# Substitutions in a nanobody designed against YmcA

The target is YmcA, a Bacillaceae regulator of sporulation, competence and biofilm development. The site is a helical surface where hydrophobic patches lie among glutamines, lysines and aspartates.

Target sequence: MHYTDEDILAFTKGVAEKLSDLDDVQRFKAVKQTLDEHEKVKQMINQIKQLQKQAVNLQAYGKTEAAKRVDQDIDQIQQQIDALPIVEEFKQTQVDVNTILQSLVTEINQKMTDEIDTSE

Starting nanobody (VHH) sequence: QVQLQESGGGLVQAGGSLRLSCATSTHLSYIRRVAWFRQAPGKEREFVAVLNLRRGKADYANSVKNRFTISRDNAKNTVYLQMNSLKPEDTAVYYCAASSVDFVGIGEDYFDNWGQGTQVTVSS

All structures and binding outcomes are computed, and none is measured. Numbering is sequential along each chain and follows no antibody scheme. Each design is made from, and compared with, the best one so far, called the parent.

The starting binder uses all three loops. CDR1 lies against target Gln52, Ala55, Val56 and Gln59, arginines from CDR1 and CDR2 meet target Asp71 and Asp75, and CDR3 reaches target residues including Asp36, Ile45, Lys49, Ile81 and Gln94.

## p.Arg54His

Taken on its own, p.Arg54His is predicted to disfavor binding. In CDR2, Arg54 forms salt bridges with target Asp71 and Asp75, whereas the histidine variant cannot be placed reliably. Histidine is shorter and mostly uncharged, so it probably suits this acidic pair less well. Arg54 stays.

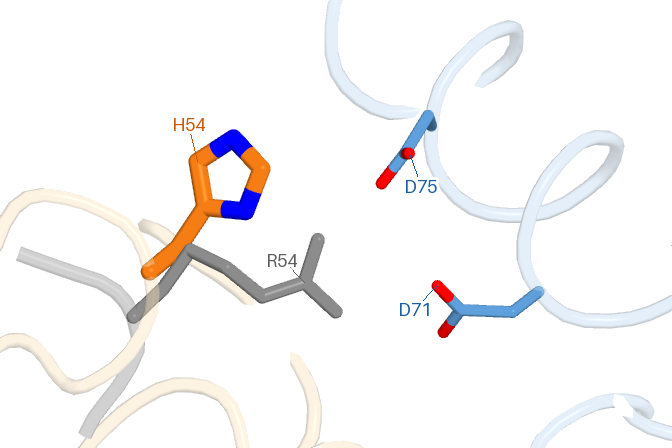
p.Arg54His near target Asp71 and Asp75, with the old side chain in gray, the new one in orange and target residues in blue. In every panel, a dashed line is a polar contact in that particular model; the text goes by what most predictions agree on, which may be fewer bonds.

## p.Ser100Ala

With p.Ser100Ala, the nanobody is predicted to be a far tighter binder than the parent. In CDR3, Ser100 touches target Gln52 and hydrogen-bonds to it. Alanine keeps the contact without the bond, and binder Tyr30 gains contact with target Asp71. The hydroxyl may cost more to remove from water than its bond repays. Ala100 is carried forward.

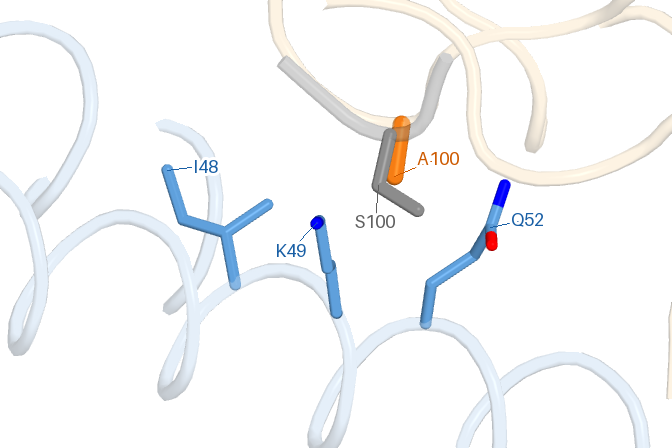
p.Ser100Ala beside target Ile48, Lys49 and Gln52.

## p.Val104Pro

The p.Val104Pro variant is expected to bind the target better. Val104 in CDR3 rests against target Phe90, Lys91 and Gln94, and proline keeps the first two contacts. The contacts alone do not explain the gain, although the proline ring may hold the loop in a suitable shape. This design becomes the parent.

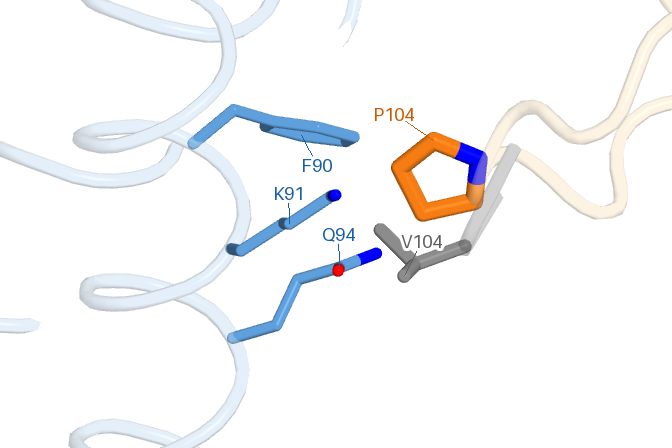
p.Val104Pro beside target Phe90, Lys91 and Gln94.

## p.Ala100Gln

For predicted binding, p.Ala100Gln is very harmful. Binder Ala100 sits against target Gln52, but the glutamine variant has no dependable modelled arrangement. A plausible reading is that this part of CDR3 has little room for a long polar side chain. Alanine is retained.

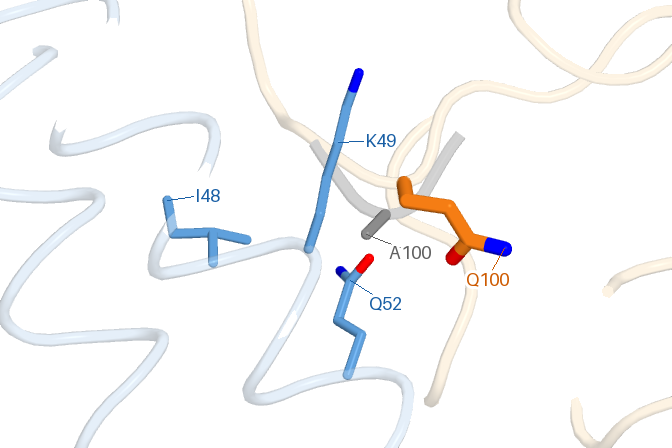
p.Ala100Gln with target Ile48, Lys49 and Gln52.

## p.Arg54Asn

Against the target, the p.Arg54Asn variant is predicted to perform worse than the parent. The CDR2 salt bridges to target Asp71 and Asp75 disappear, and asparagine finds no lasting contact. Together with the histidine result, this suggests a need for arginine's reach, charge or both. The substitution is dropped.

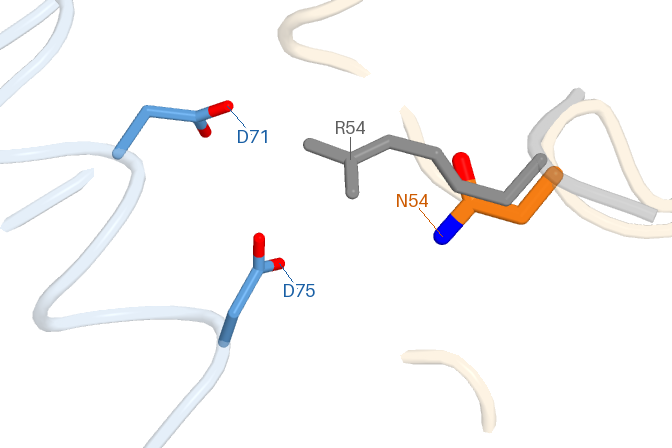
p.Arg54Asn near target Asp71 and Asp75.

## p.Asp112Val

By itself, p.Asp112Val appears to strongly disfavor modelled binding. Asp112 in CDR3 lies against target Lys49 and forms a salt bridge with it. Valine still touches the lysine but offers its charged tip no polar partner, which may contribute to the loss. The parent is unchanged.

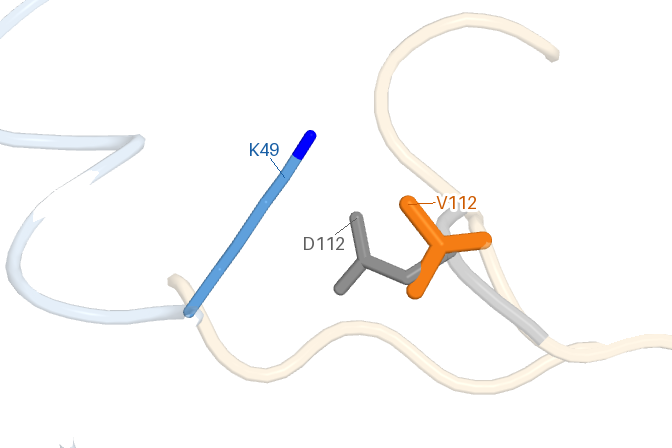
p.Asp112Val beside target Lys49.

## p.Val101Ile

The design carrying p.Val101Ile is computed to be about as tight a binder as the parent. Either CDR3 side chain nestles against target Ile45 and Ile48, so the extra carbon finds no new partner. Elsewhere, binder Arg55 approaches the similarly charged target Lys91. Val101 is kept.

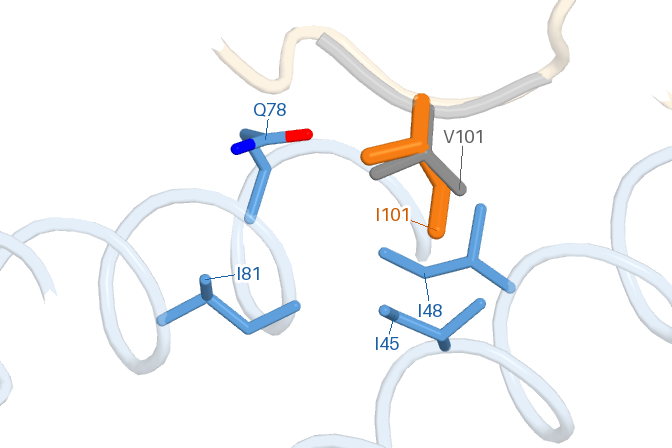
p.Val101Ile among target Ile45, Ile48, Gln78 and Ile81.

## p.Asp112Leu

The p.Asp112Leu variant is predicted to bind the target far worse. This CDR3 position loses its salt bridge and packing with target Lys49 and touches target Lys53 instead. A new contact between binder Tyr110 and target Ile45 does not compensate. As with valine, a hydrophobic side chain seems ill suited beside these lysines, and Asp112 stays.

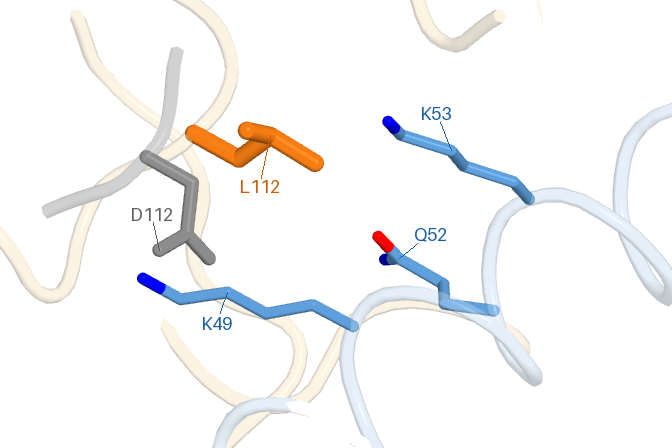
p.Asp112Leu with target Lys49, Gln52 and Lys53.

## p.Thr26Trp/p.Asp102His

For computed binding, p.Thr26Trp/p.Asp102His is highly detrimental. In CDR1, Thr26 touches target Val56, and the bulkier tryptophan also reaches Gln52. In CDR3, histidine preserves the backbone hydrogen bond from position 102 to target Gln78 but loses the accompanying packing.

The binder shifts on the target. Its Ala100 exchanges packing against Gln52 for a backbone hydrogen bond, its Pro104 gains target Val87, and its Tyr30 loses target Asp71. The shift may underlie the loss, but neither substitution can be singled out. Both are dropped.

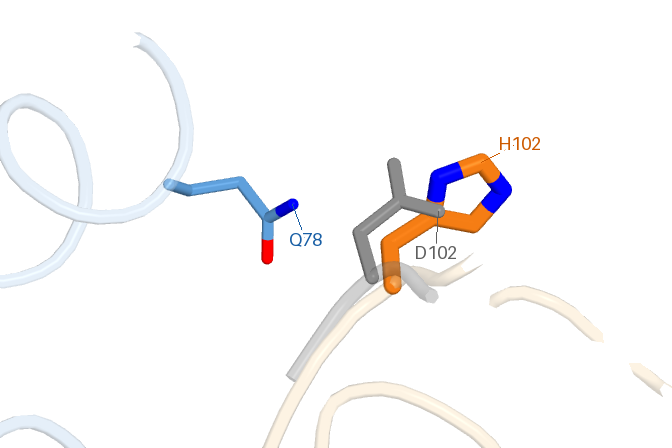
p.Asp102His beside target Gln78.

## p.Tyr30Leu/p.Gly105Ile

Against the target, the p.Tyr30Leu/p.Gly105Ile variant is expected to outperform the parent. In CDR1, leucine keeps the backbone hydrogen bond to target Gln52 and the contacts with Ala55, Gln59 and Asp71. It trades target Ala67 for Val56 and gives up tyrosine's hydrogen bond to Gln59.

In CDR3, Gly105 only grazes target Phe90, whereas isoleucine settles against Lys32, Leu35 and Phe90. Binder Phe103 and Tyr110 both gain target Ile45, Tyr110 also presses against target Asp36, and binder Asp102 loses packing with target Gln78. Fuller coverage of hydrophobic surface plausibly explains the gain, though the two contributions are not separated. Both substitutions are carried forward.

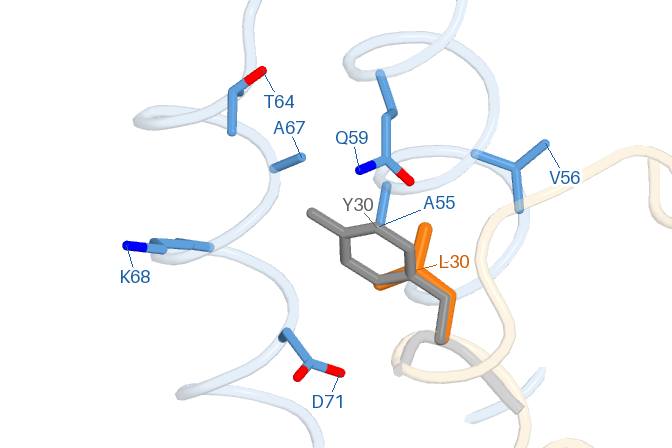
p.Tyr30Leu among target residues including Ala55, Val56, Gln59, Ala67 and Asp71.

## p.Leu30Phe

Taken alone, p.Leu30Phe appears neutral for predicted binding. The CDR1 phenylalanine reaches target Ala67 in place of Val56, retaining the other contacts and the backbone bond to Gln52. This patch seems to accept either an aliphatic or an aromatic hydrophobic residue. Leu30 remains.

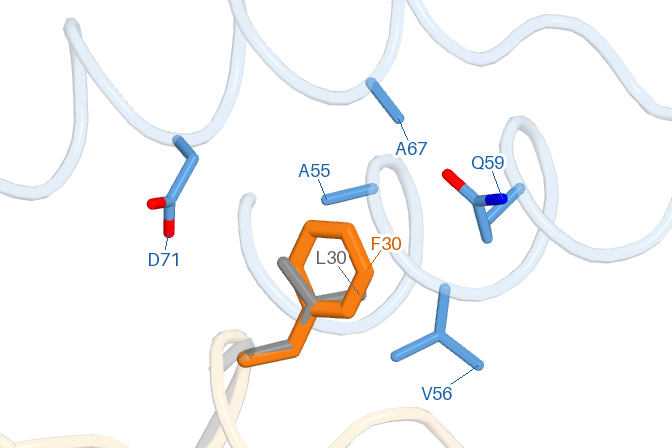
p.Leu30Phe with target Ala55, Val56, Gln59, Ala67 and Asp71.

## p.Val101Met

With p.Val101Met, the nanobody is modelled as a looser binder than the parent. Like valine, methionine touches target Ile45 and Ile48, but its CDR3 neighbor Phe103 loses target Ile45 and gains Val87. Since isoleucine is tolerated, the longer, unbranched chain may disturb packing that β-branched residues support. Valine stays.

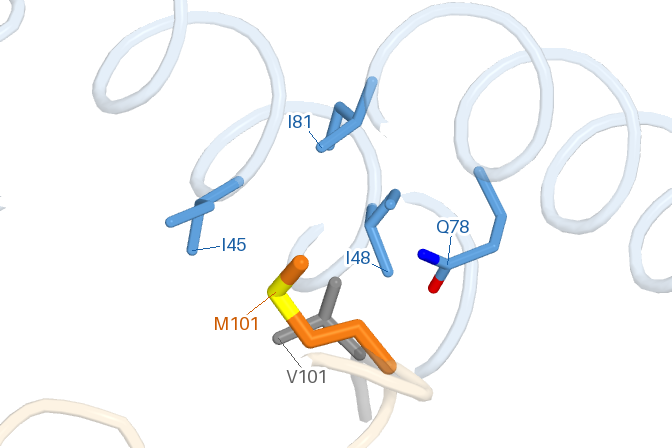
p.Val101Met among target Ile45, Ile48, Gln78 and Ile81.

## p.Asp112Gln

The p.Asp112Gln variant is predicted to bind the target about as well as the parent. Glutamine stays against target Lys49 without a salt bridge, and binder Tyr110 loses packing with target Asp36. The charge therefore seems dispensable in this parent, and the valine and leucine losses more likely reflect polarity or shape. Asp112 is retained.

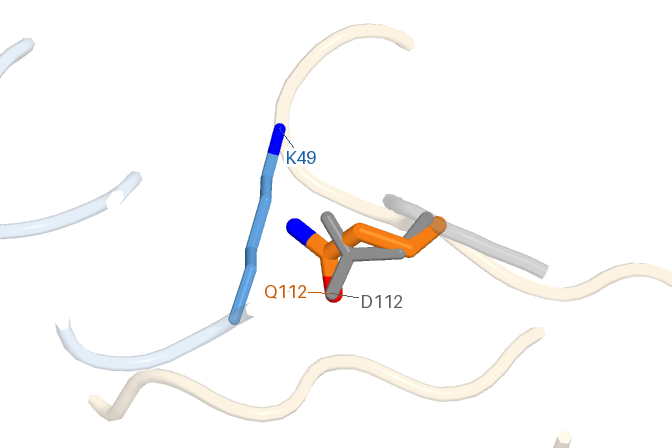
p.Asp112Gln beside target Lys49.

## p.Leu30Gln/p.Ala100Glu

For expected binding, p.Leu30Gln/p.Ala100Glu is very damaging. Binder Gln30 only brushes target Gln52, Ala55, Val56 and Gln59, losing leucine's packing and backbone hydrogen bond. Binder Glu100 still touches target Gln52, but adds bulk and charge where glutamine already fares poorly. Either change could be responsible, and neither is kept.

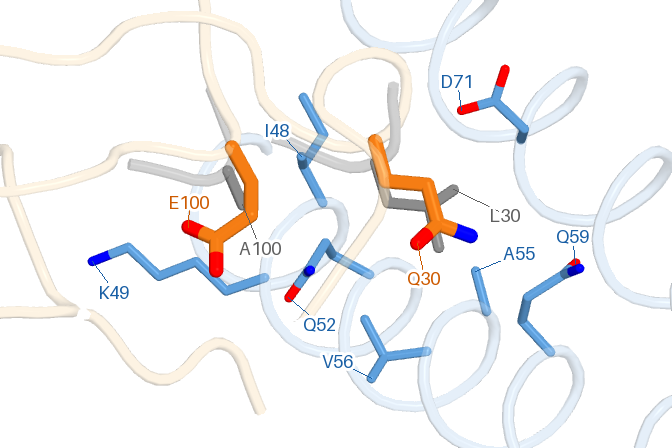
p.Leu30Gln/p.Ala100Glu with target Ile48, Lys49, Gln52, Ala55, Val56, Gln59 and Asp71.

## p.Ile105Asn/p.Ile106Tyr

Against the target, the p.Ile105Asn/p.Ile106Tyr variant is computed to perform worse than the parent. In CDR3, Asn105 keeps target Phe90 and hydrogen-bonds to Asp36, but loses Lys32 and Leu35. Binder Phe103 also loses target Ile45. Position 106 makes no persistent contact before or after. Reduced hydrophobic packing is the likely cause, although an indirect effect of tyrosine is possible. Both isoleucines stay.

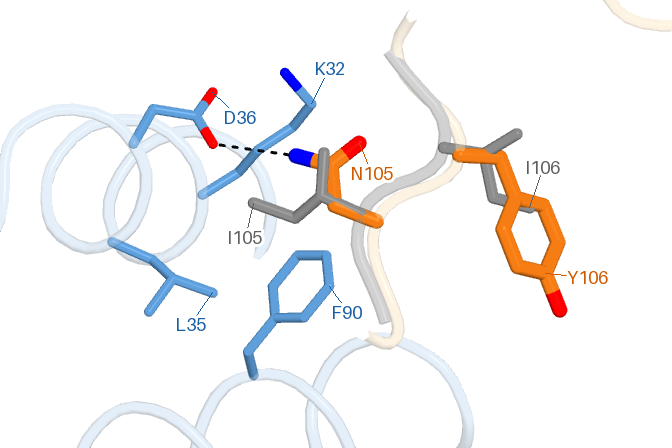
p.Ile105Asn/p.Ile106Tyr with target Lys32, Leu35, Asp36 and Phe90.

## p.Lys57Ser

On its own, p.Lys57Ser is predicted to be binding-neutral. Neither side chain at this CDR2 position engages the target consistently, which probably explains why removing the charge matters little. The parent keeps Lys57.

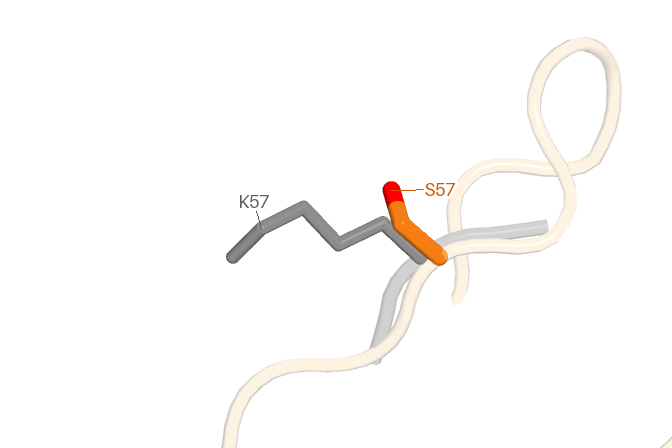
p.Lys57Ser, with no target residue close enough to be drawn.

## p.Ser29His

The design carrying p.Ser29His is expected to be about as tight a binder as the parent. Serine and histidine at this CDR1 position both merely skim target Asp71, so the ring appears to add little. Ser29 is retained.

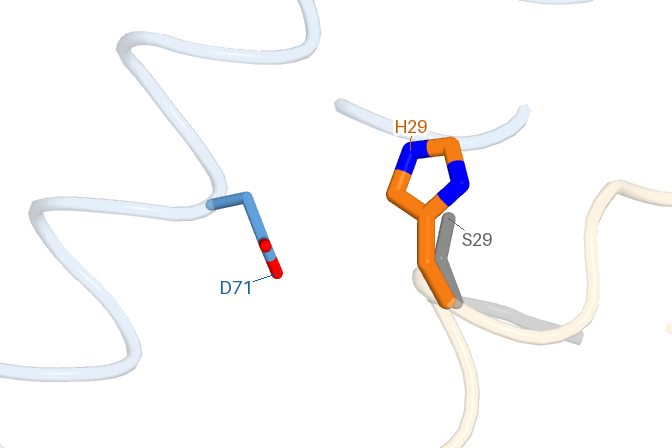
p.Ser29His near target Asp71.

## The resulting design and the preferences of YmcA

The best design overall is p.Tyr30Leu/p.Ser100Ala/p.Val104Pro/p.Gly105Ile. It is predicted to bind far better than the starting nanobody, and its interface is modelled with confidence.

Final sequence: QVQLQESGGGLVQAGGSLRLSCATSTHLSLIRRVAWFRQAPGKEREFVAVLNLRRGKADYANSVKNRFTISRDNAKNTVYLQMNSLKPEDTAVYYCAASAVDFPIIGEDYFDNWGQGTQVTVSS

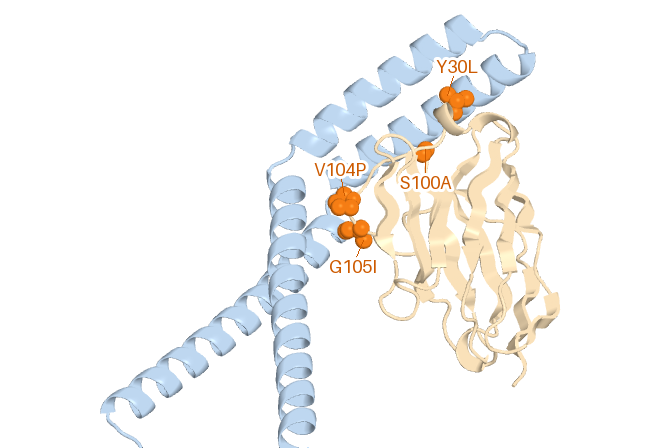
The final complex, with the target in pale blue, the binder in pale orange and side chains that differ from the start as orange spheres.

The predictions favor a largely hydrophobic CDR3 stretch that fits the helices closely. Small Ala100 sits against target Gln52, valine or isoleucine at 101 against target Ile45 and Ile48, and Pro104 against target Val87, Phe90 and Lys91. Binder Ile105 covers target Lys32, Leu35 and Phe90. Binder Phe103 contacts target Leu35, Val41, Ile45 and Ile81, and Tyr110 hydrogen-bonds to target Asp36, although neither position is varied. In CDR1, leucine or phenylalanine at 30 suits the patch around target Ala55 and Gln59.

Around this packing, the predictions favor Arg54 facing target Asp71 and Asp75, alongside the untested binder Arg32, and a polar aspartate or glutamine at 112 beside target Lys49. They disfavor shorter, neutral residues at 54, long polar residues at 100, methionine at 101 and aliphatic residues at 112. Paired substitutions argue less firmly against polar residues at 30 and 105, and against combining Trp26 with His102. Overall, well-fitted nonpolar contact appears to count for more in predicted binding than an additional hydrogen bond.